A threonine at the end of a β-strand lay at the heart of the binding site, offering both hydrogen bonds and a small surface to pack against. Helices and loops surrounded it, all belonging to the photolyase/cryptochrome alpha/beta domain of cryptochrome DASH from Synechocystis sp. The binder was a nanobody. Every structure and binding effect here was computed, and only experiments could confirm them.

Target sequence: PTVLVWFRNDLRLHDHEPLHRALKSGLAITAVYCYDPRQFAQTHQGFAKTGPWRSNFLQQSVQNLAESLQKVGNKLLVTTGLPEQVIPQIAKQINAKTIYYHREVTQEELDVERNLVKQLTILGIEAKGYWGSTL

Starting nanobody: EVQLLESGGGEVQPGGSLRLSCAASGFTFSNYLSSWYRQAPGKQREWVSVINSDGTTNYAESVKGRFTISRDNAKNTLYLQMSSLRAEDTAVYYCAKMSLSGYPLNVYWGQGTLVTVKP

Here is the predicted structure of the unmutated complex.
Amino acid sequence: PTVLVWFRNDLRLHDHEPLHRALKSGLAITAVYCYDPRQFAQTHQGFAKTGPWRSNFLQQSVQNLAESLQKVGNKLLVTTGLPEQVIPQIAKQINAKTIYYHREVTQEELDVERNLVKQLTILGIEAKGYWGSTL
Amino acid sequence: EVQLLESGGGEVQPGGSLRLSCAASGFTFSNYLSSWYRQAPGKQREWVSVINSDGTTNYAESVKGRFTISRDNAKNTLYLQMSSLRAEDTAVYYCAKMSLSGYPLNVYWGQGTLVTVKP
């Protein structure tokens, strides 16, 4: 059995409560980041250009996280799609016991969490959301 | 190199219908997620619809039930069938293709096609 850590806006390893809790499980960890097309266009600081999107701050943050994980012998699975669909699908494919994630505060993010938890419940997979470190 | 060209925009009455097309050229791998976005005057670009590699679709709540996304892989073309159009649907519509996995994310945008809904 494995556990899944779903990285969202908390793209770092230090002070990462969901990762810390996943490590305490003693199970193999799959780390996942999912680019959400619903919010993608709003993350750039100007007009989107045709071609590879390499200089955007979000992409640099995802790369930094992937490199940090690689340095400790892990790997970041990077995917694109609606997280409430993609994350449960990956969890089922890897036979994950539990999904660990950072809770968010905006209504849009809360709706994603609710739909995700609903899908996980159907699949019999436990969802554990955590607040990150205090301010 | 991948190029996306939208077409099918125009002026239409409320309640009317339009079909947008997005032709892709320059070889696009099947490993891309295809989406429609729109940008109304003075507003930020917003997501409209997506079709996944397995053919499943999702829609923004504001267009659900009125818009249908589809594709023709043989023609490398993405479609958006819009019906029951409303004034708030007036916008420049853009297609986009995004890599499904891996790093870095590759995103390609079209130039956009204008849809105007007038009384």

In the starting model, the nanobody's CDR3 loop hydrogen-bonded through its backbone to the target strand running from Val78 to that threonine, Thr80. Aromatic framework residues covered the nearby target patch around Pro37 and Phe40.

Round 1 introduced Ser99→Tyr/Leu100→Ile/Val107→Ile into CDR3. The serine and leucine backbones had bonded to the target strand, while the valine lay against target Phe40 and Trp53. The variant underperformed in silico and was dropped. No reliable binding arrangement emerged, so contacts could not explain the loss.

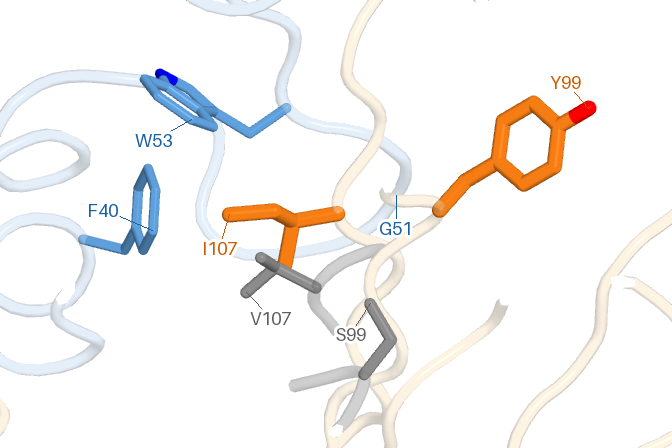
Val107→Ile and Ser99→Tyr, with old side chains in gray, new ones in orange, and target Phe40, Gly51 and Trp53 in blue. Here and below, any dashes link polar atoms that lie close in one sampled model; the description keeps to bonds found in a majority of the models.

Round 2 made a single CDR2 mutation, Asn52→Tyr, where the asparagine had only grazed target Gln85. The modelled interaction got stronger, and this became the running best. The tyrosine rested against target Gly81, Gln85 and Val86 and hydrogen-bonded to the backbone of target Leu82. Its ring probably filled space that asparagine could not reach, while still supplying a polar group.

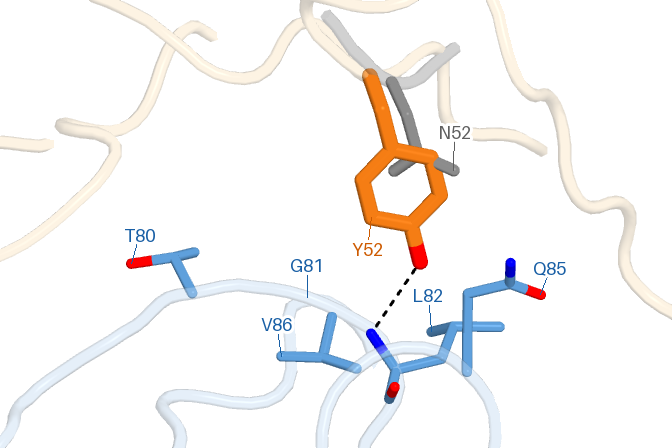
Asn52→Tyr beside target Gly81, Leu82, Gln85 and Val86.

Round 3 combined Asn58→Gly/Ser99→Pro/Ser101→Arg. In CDR2, Asn58 had touched target Leu82; in CDR3, Ser99 bonded to target Thr80 and Ser101 skimmed the strand. The set was predicted to improve binding and was carried forward. Proline preserved the backbone bond, arginine lay along target Thr79, and although glycine made little contact, neighboring binder Thr57 gained a backbone bond to target Gln85. Added packing or a stiffer CDR3 may have helped, but no mutation was tested alone.

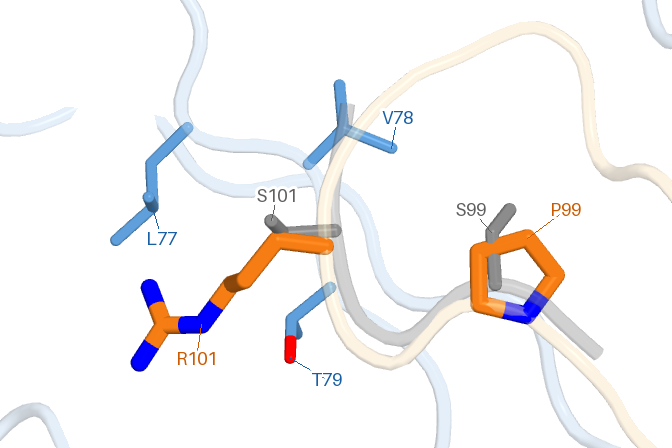
Ser101→Arg and Ser99→Pro with target Leu77, Val78 and Thr79.

Round 4 tried Leu33→Asn/Tyr52→Leu/Asn106→Trp, one mutation in each CDR. The old residues had met the target at Thr80, around Leu82 and Gln85, and at Pro52, respectively. The modelled interaction became far weaker, and the set was discarded. The nanobody could not be placed reliably; losing the tyrosine was a plausible cause, though the other mutations could have contributed.

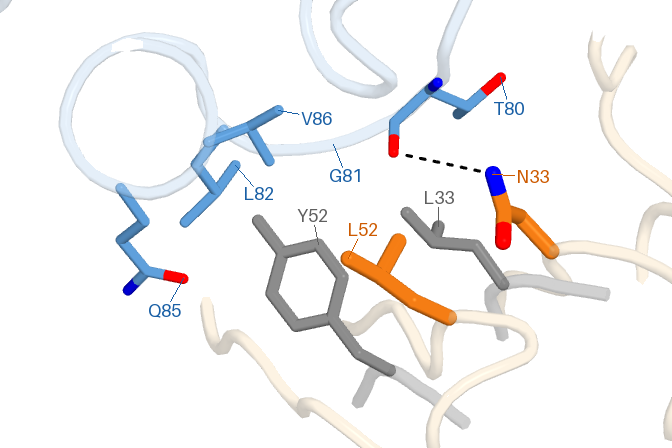
Tyr52→Leu and Leu33→Asn with target Thr80, Leu82 and Gln85.

Round 5 tested Tyr103→Gln in CDR3, where the ring had spanned Val62, Gln63 and Ala66 on a target helix and Val78 on the strand. Predicted binding was about the same, so tyrosine stayed. Glutamine kept much of that packing and hydrogen-bonded to target Tyr35, Gln63 and the Gln59 backbone. These polar contacts apparently compensated for the missing ring.

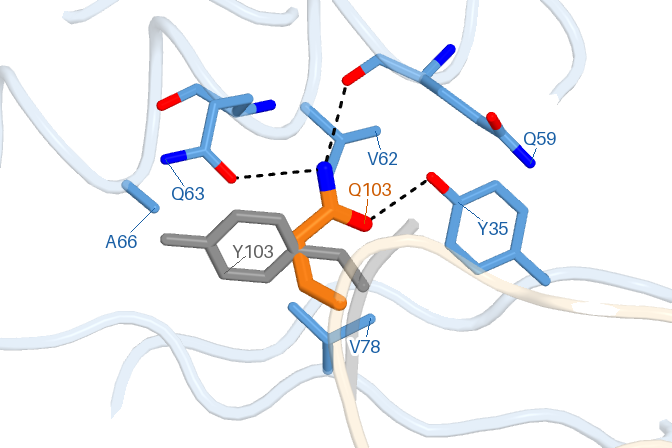
Tyr103→Gln among target Tyr35, Gln59, Val62, Gln63 and Val78.

Round 6 brought Tyr52→Asn/Arg101→Glu/Val107→Ile. The tyrosine had bonded to target Leu82 and Gln85, the arginine lay on target Thr79, and the valine by now only brushed target Trp53. This variant fell far below the running best in silico and was not kept. Asparagine retained just the bond to target Gln85, glutamate scarcely reached the strand, and binder Gly102 lost its backbone pairing with target Val78. Those losses probably outweighed isoleucine's contact with target Phe40 and Trp53.

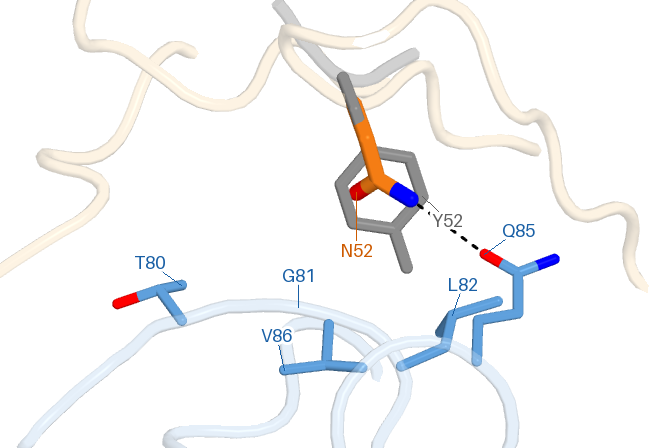
Tyr52→Asn near target Gly81, Leu82, Gln85 and Val86.

In round 7, Leu33→Ser/Tyr103→Leu/Val107→Ile altered the residues on target Thr80, between the target helix and strand, and beside target Trp53. The combination was predicted to impair binding greatly and was set aside. The nanobody shifted, serine found no lasting contact, and leucine reached only target Gln63 and Val78, while isoleucine met target Phe40. Reduced packing at binder positions 33 and 103 may have loosened the hold on the strand.

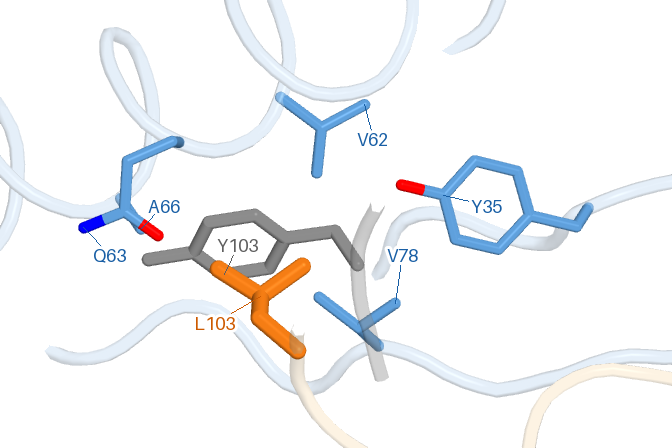
Tyr103→Leu with target Val62, Gln63, Ala66 and Val78.

Round 8 examined Tyr108→His at the end of CDR3, where tyrosine had leaned on target Gly51. The modelled interaction hardly changed, and the running best stood. Histidine made no persistent contact, suggesting that this edge of the interface contributed little.

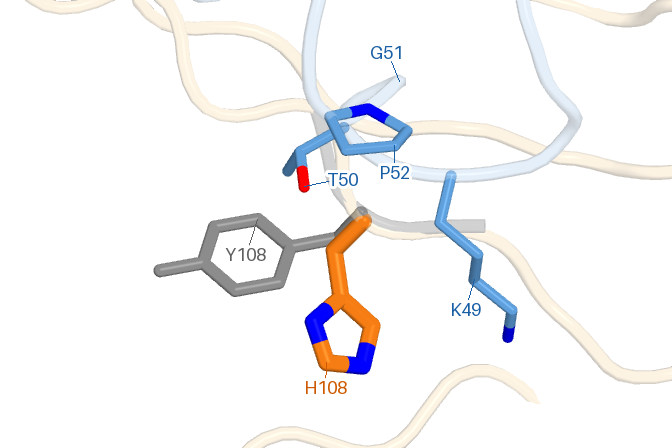
Tyr108→His beside target Lys49, Thr50, Gly51 and Pro52.

Round 9 applied Leu100→Ile/Tyr103→Pro/Pro104→Asn within CDR3. Leucine had paired with the target strand, tyrosine bridged strand and helix, and proline touched target Gln59. Predicted binding weakened, so none was adopted. Isoleucine kept the strand bonds, the new proline's backbone bonded to target Tyr35, and asparagine bonded to target Gln63. However, binder position 103 now packed only against that glutamine, and binder Arg101 left target Thr79, possibly costing more than the new bonds returned.

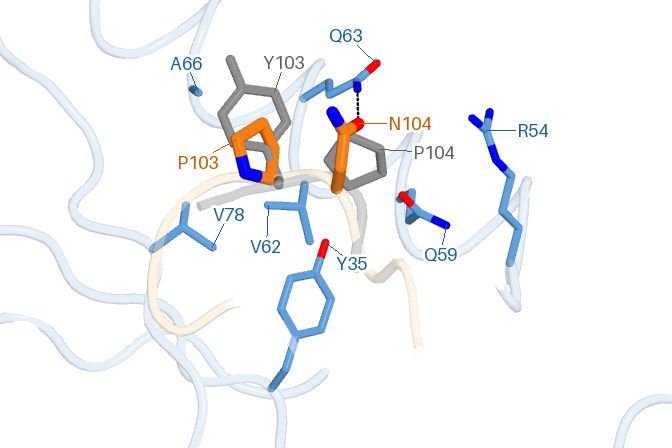
Tyr103→Pro and Pro104→Asn with target Tyr35, Gln59, Gln63 and Val78.

Round 10 made Leu33→Ile/Met98→Phe/Pro99→Arg. All the old residues had contacted target Thr80, and the CDR3 methionine also touched target Pro37. The variant roughly matched the running best in silico and was not retained. Each replacement reproduced its predecessor's contacts, suggesting that this patch accepted hydrophobic side chains of different shapes.

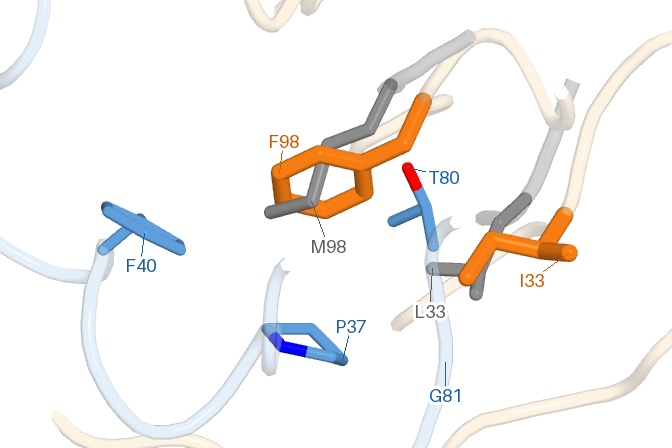
Met98→Phe and Leu33→Ile near target Pro37, Phe40 and Thr80.

Round 11 tested Ser30→Asp/Asp54→Ser/Val107→Ile. The CDR1 serine had no regular partner, while the CDR2 aspartate and the valine just reached target Gln89 and Trp53, respectively. Predicted binding stayed level, leaving the running best in place. Isoleucine settled against target Phe40 and Trp53, to no evident net benefit, and the other new residues made no lasting contact.

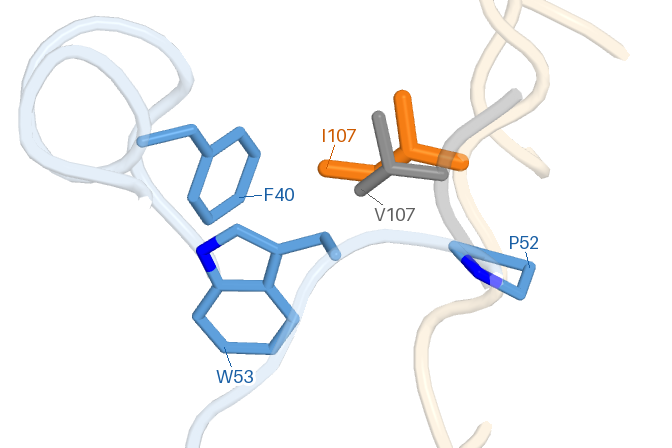
Val107→Ile with target Phe40, Pro52 and Trp53.

Round 12 tried Leu100→Thr, at a residue whose backbone bonded to target Thr79 and Thr80. The computed outcome was essentially unchanged, and leucine remained. Threonine made the same bonds, as isoleucine had in round 9, so this position seemed to work mainly through its backbone.

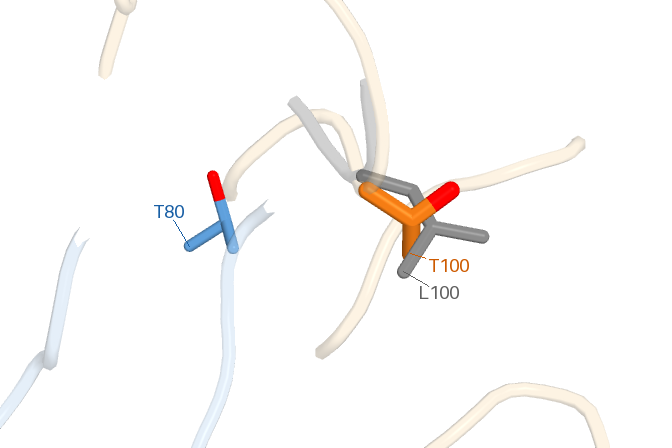
Leu100→Thr beside target Thr80.

Round 13 combined Leu33→Ile/Ser53→Pro/Pro99→Arg. The old leucine and proline had contacted target Thr80, whereas the CDR2 serine had no stable partner. The variant slightly outperformed the running best in silico and replaced it. Isoleucine touched target Pro37 as well as Thr80, arginine kept the backbone bond, and the new proline stayed off the target. Because the isoleucine and arginine also appeared in the neutral round 10, the source of this small gain was uncertain.

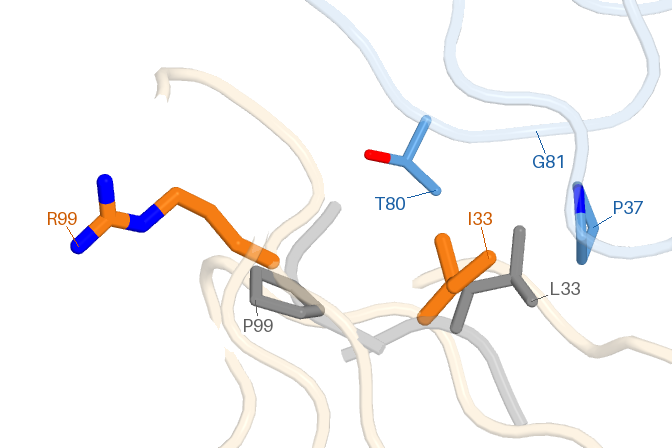
Leu33→Ile and Pro99→Arg with target Pro37, Thr80 and Gly81.

Round 14 introduced Phe29→Ser at a CDR1 position without sustained target contact. The modelled interaction was about as strong as before, and phenylalanine was retained. Serine did not engage the target either, which likely explained the indifference.

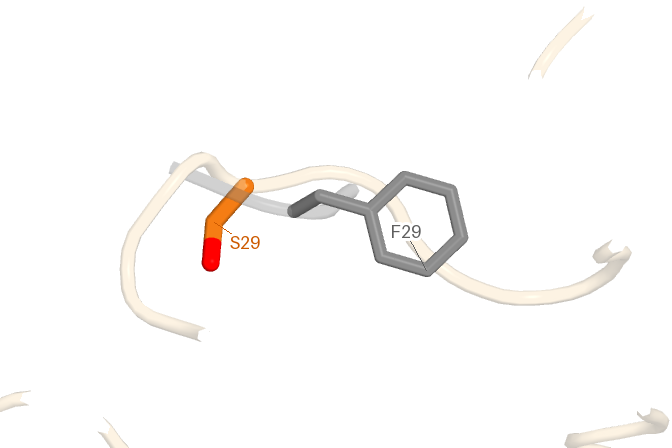
Phe29→Ser, with no target residue near enough to draw.

Round 15 made Thr57→Leu/Pro104→Leu/Leu105→Tyr. The CDR2 threonine's backbone had bonded to target Gln85; in CDR3, proline grazed target Tyr35 and Gln59, and leucine nestled among target Tyr35, Phe40 and Thr80. The set was predicted to impair binding and was rejected. Tyrosine gained a hydrogen bond to target Ser55 and binder Leu104 met target Gln59, but binder Arg99 and Leu100 lost their bonds to the strand. The bulkier side chains may have pushed CDR3 out of position.

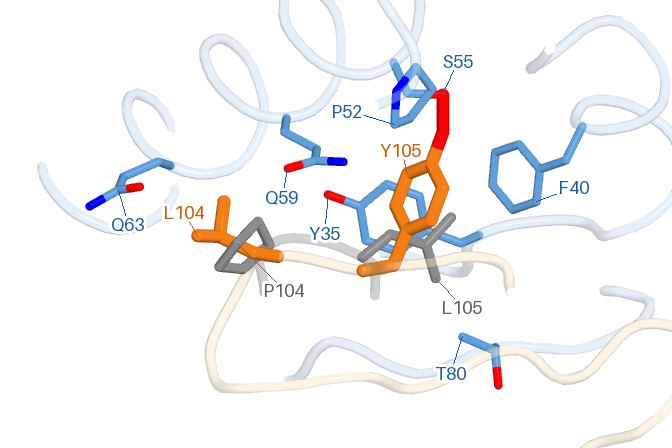
Leu105→Tyr and Pro104→Leu among target Tyr35, Phe40, Ser55, Gln59 and Thr80.

The overall best came from round 13 and carried Leu33→Ile/Asn52→Tyr/Ser53→Pro/Asn58→Gly/Ser99→Arg/Ser101→Arg. It far outperformed the starting nanobody in silico, with a confidently predicted interface.

Final sequence: EVQLLESGGGEVQPGGSLRLSCAASGFTFSNYISSWYRQAPGKQREWVSVIYPDGTTGYAESVKGRFTISRDNAKNTLYLQMSSLRAEDTAVYYCAKMRLRGYPLNVYWGQGTLVTVKP

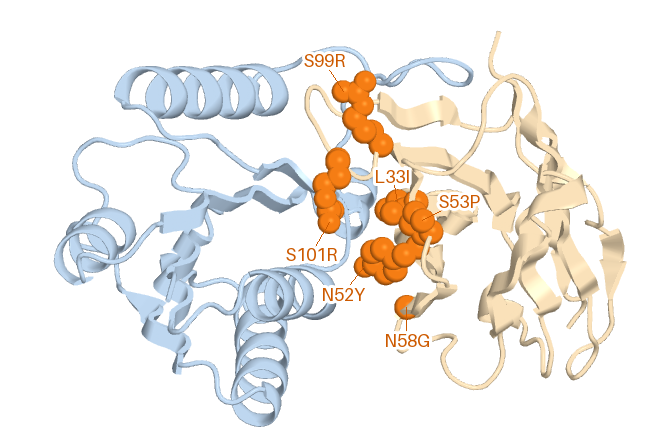
The whole final complex, with the target in pale blue, the binder in pale orange, and side chains that differ from the start as orange spheres.

The predictions favored a binder whose backbone at positions 99, 100 and 102 stayed bonded to the target strand from Val78 to Thr80. The clearest side-chain preference was tyrosine at binder position 52, combining packing and hydrogen bonding around target Leu82 and Gln85. Favored binders also had leucine or isoleucine at 33, methionine or phenylalanine at 98, and a side chain at 103 long enough to span helix and strand, either tyrosine or glutamine. Binder Arg101 and Leu105 and framework Tyr37, Trp47 and Trp109 added further contacts, though their individual worth was untested. The binder changes to avoid, each seen only in combinations, were small polar residues at 33, loss of the ring at 52, tyrosine at 99, glutamate at 101, leucine or proline at 103, and extra bulk at 104 and 105.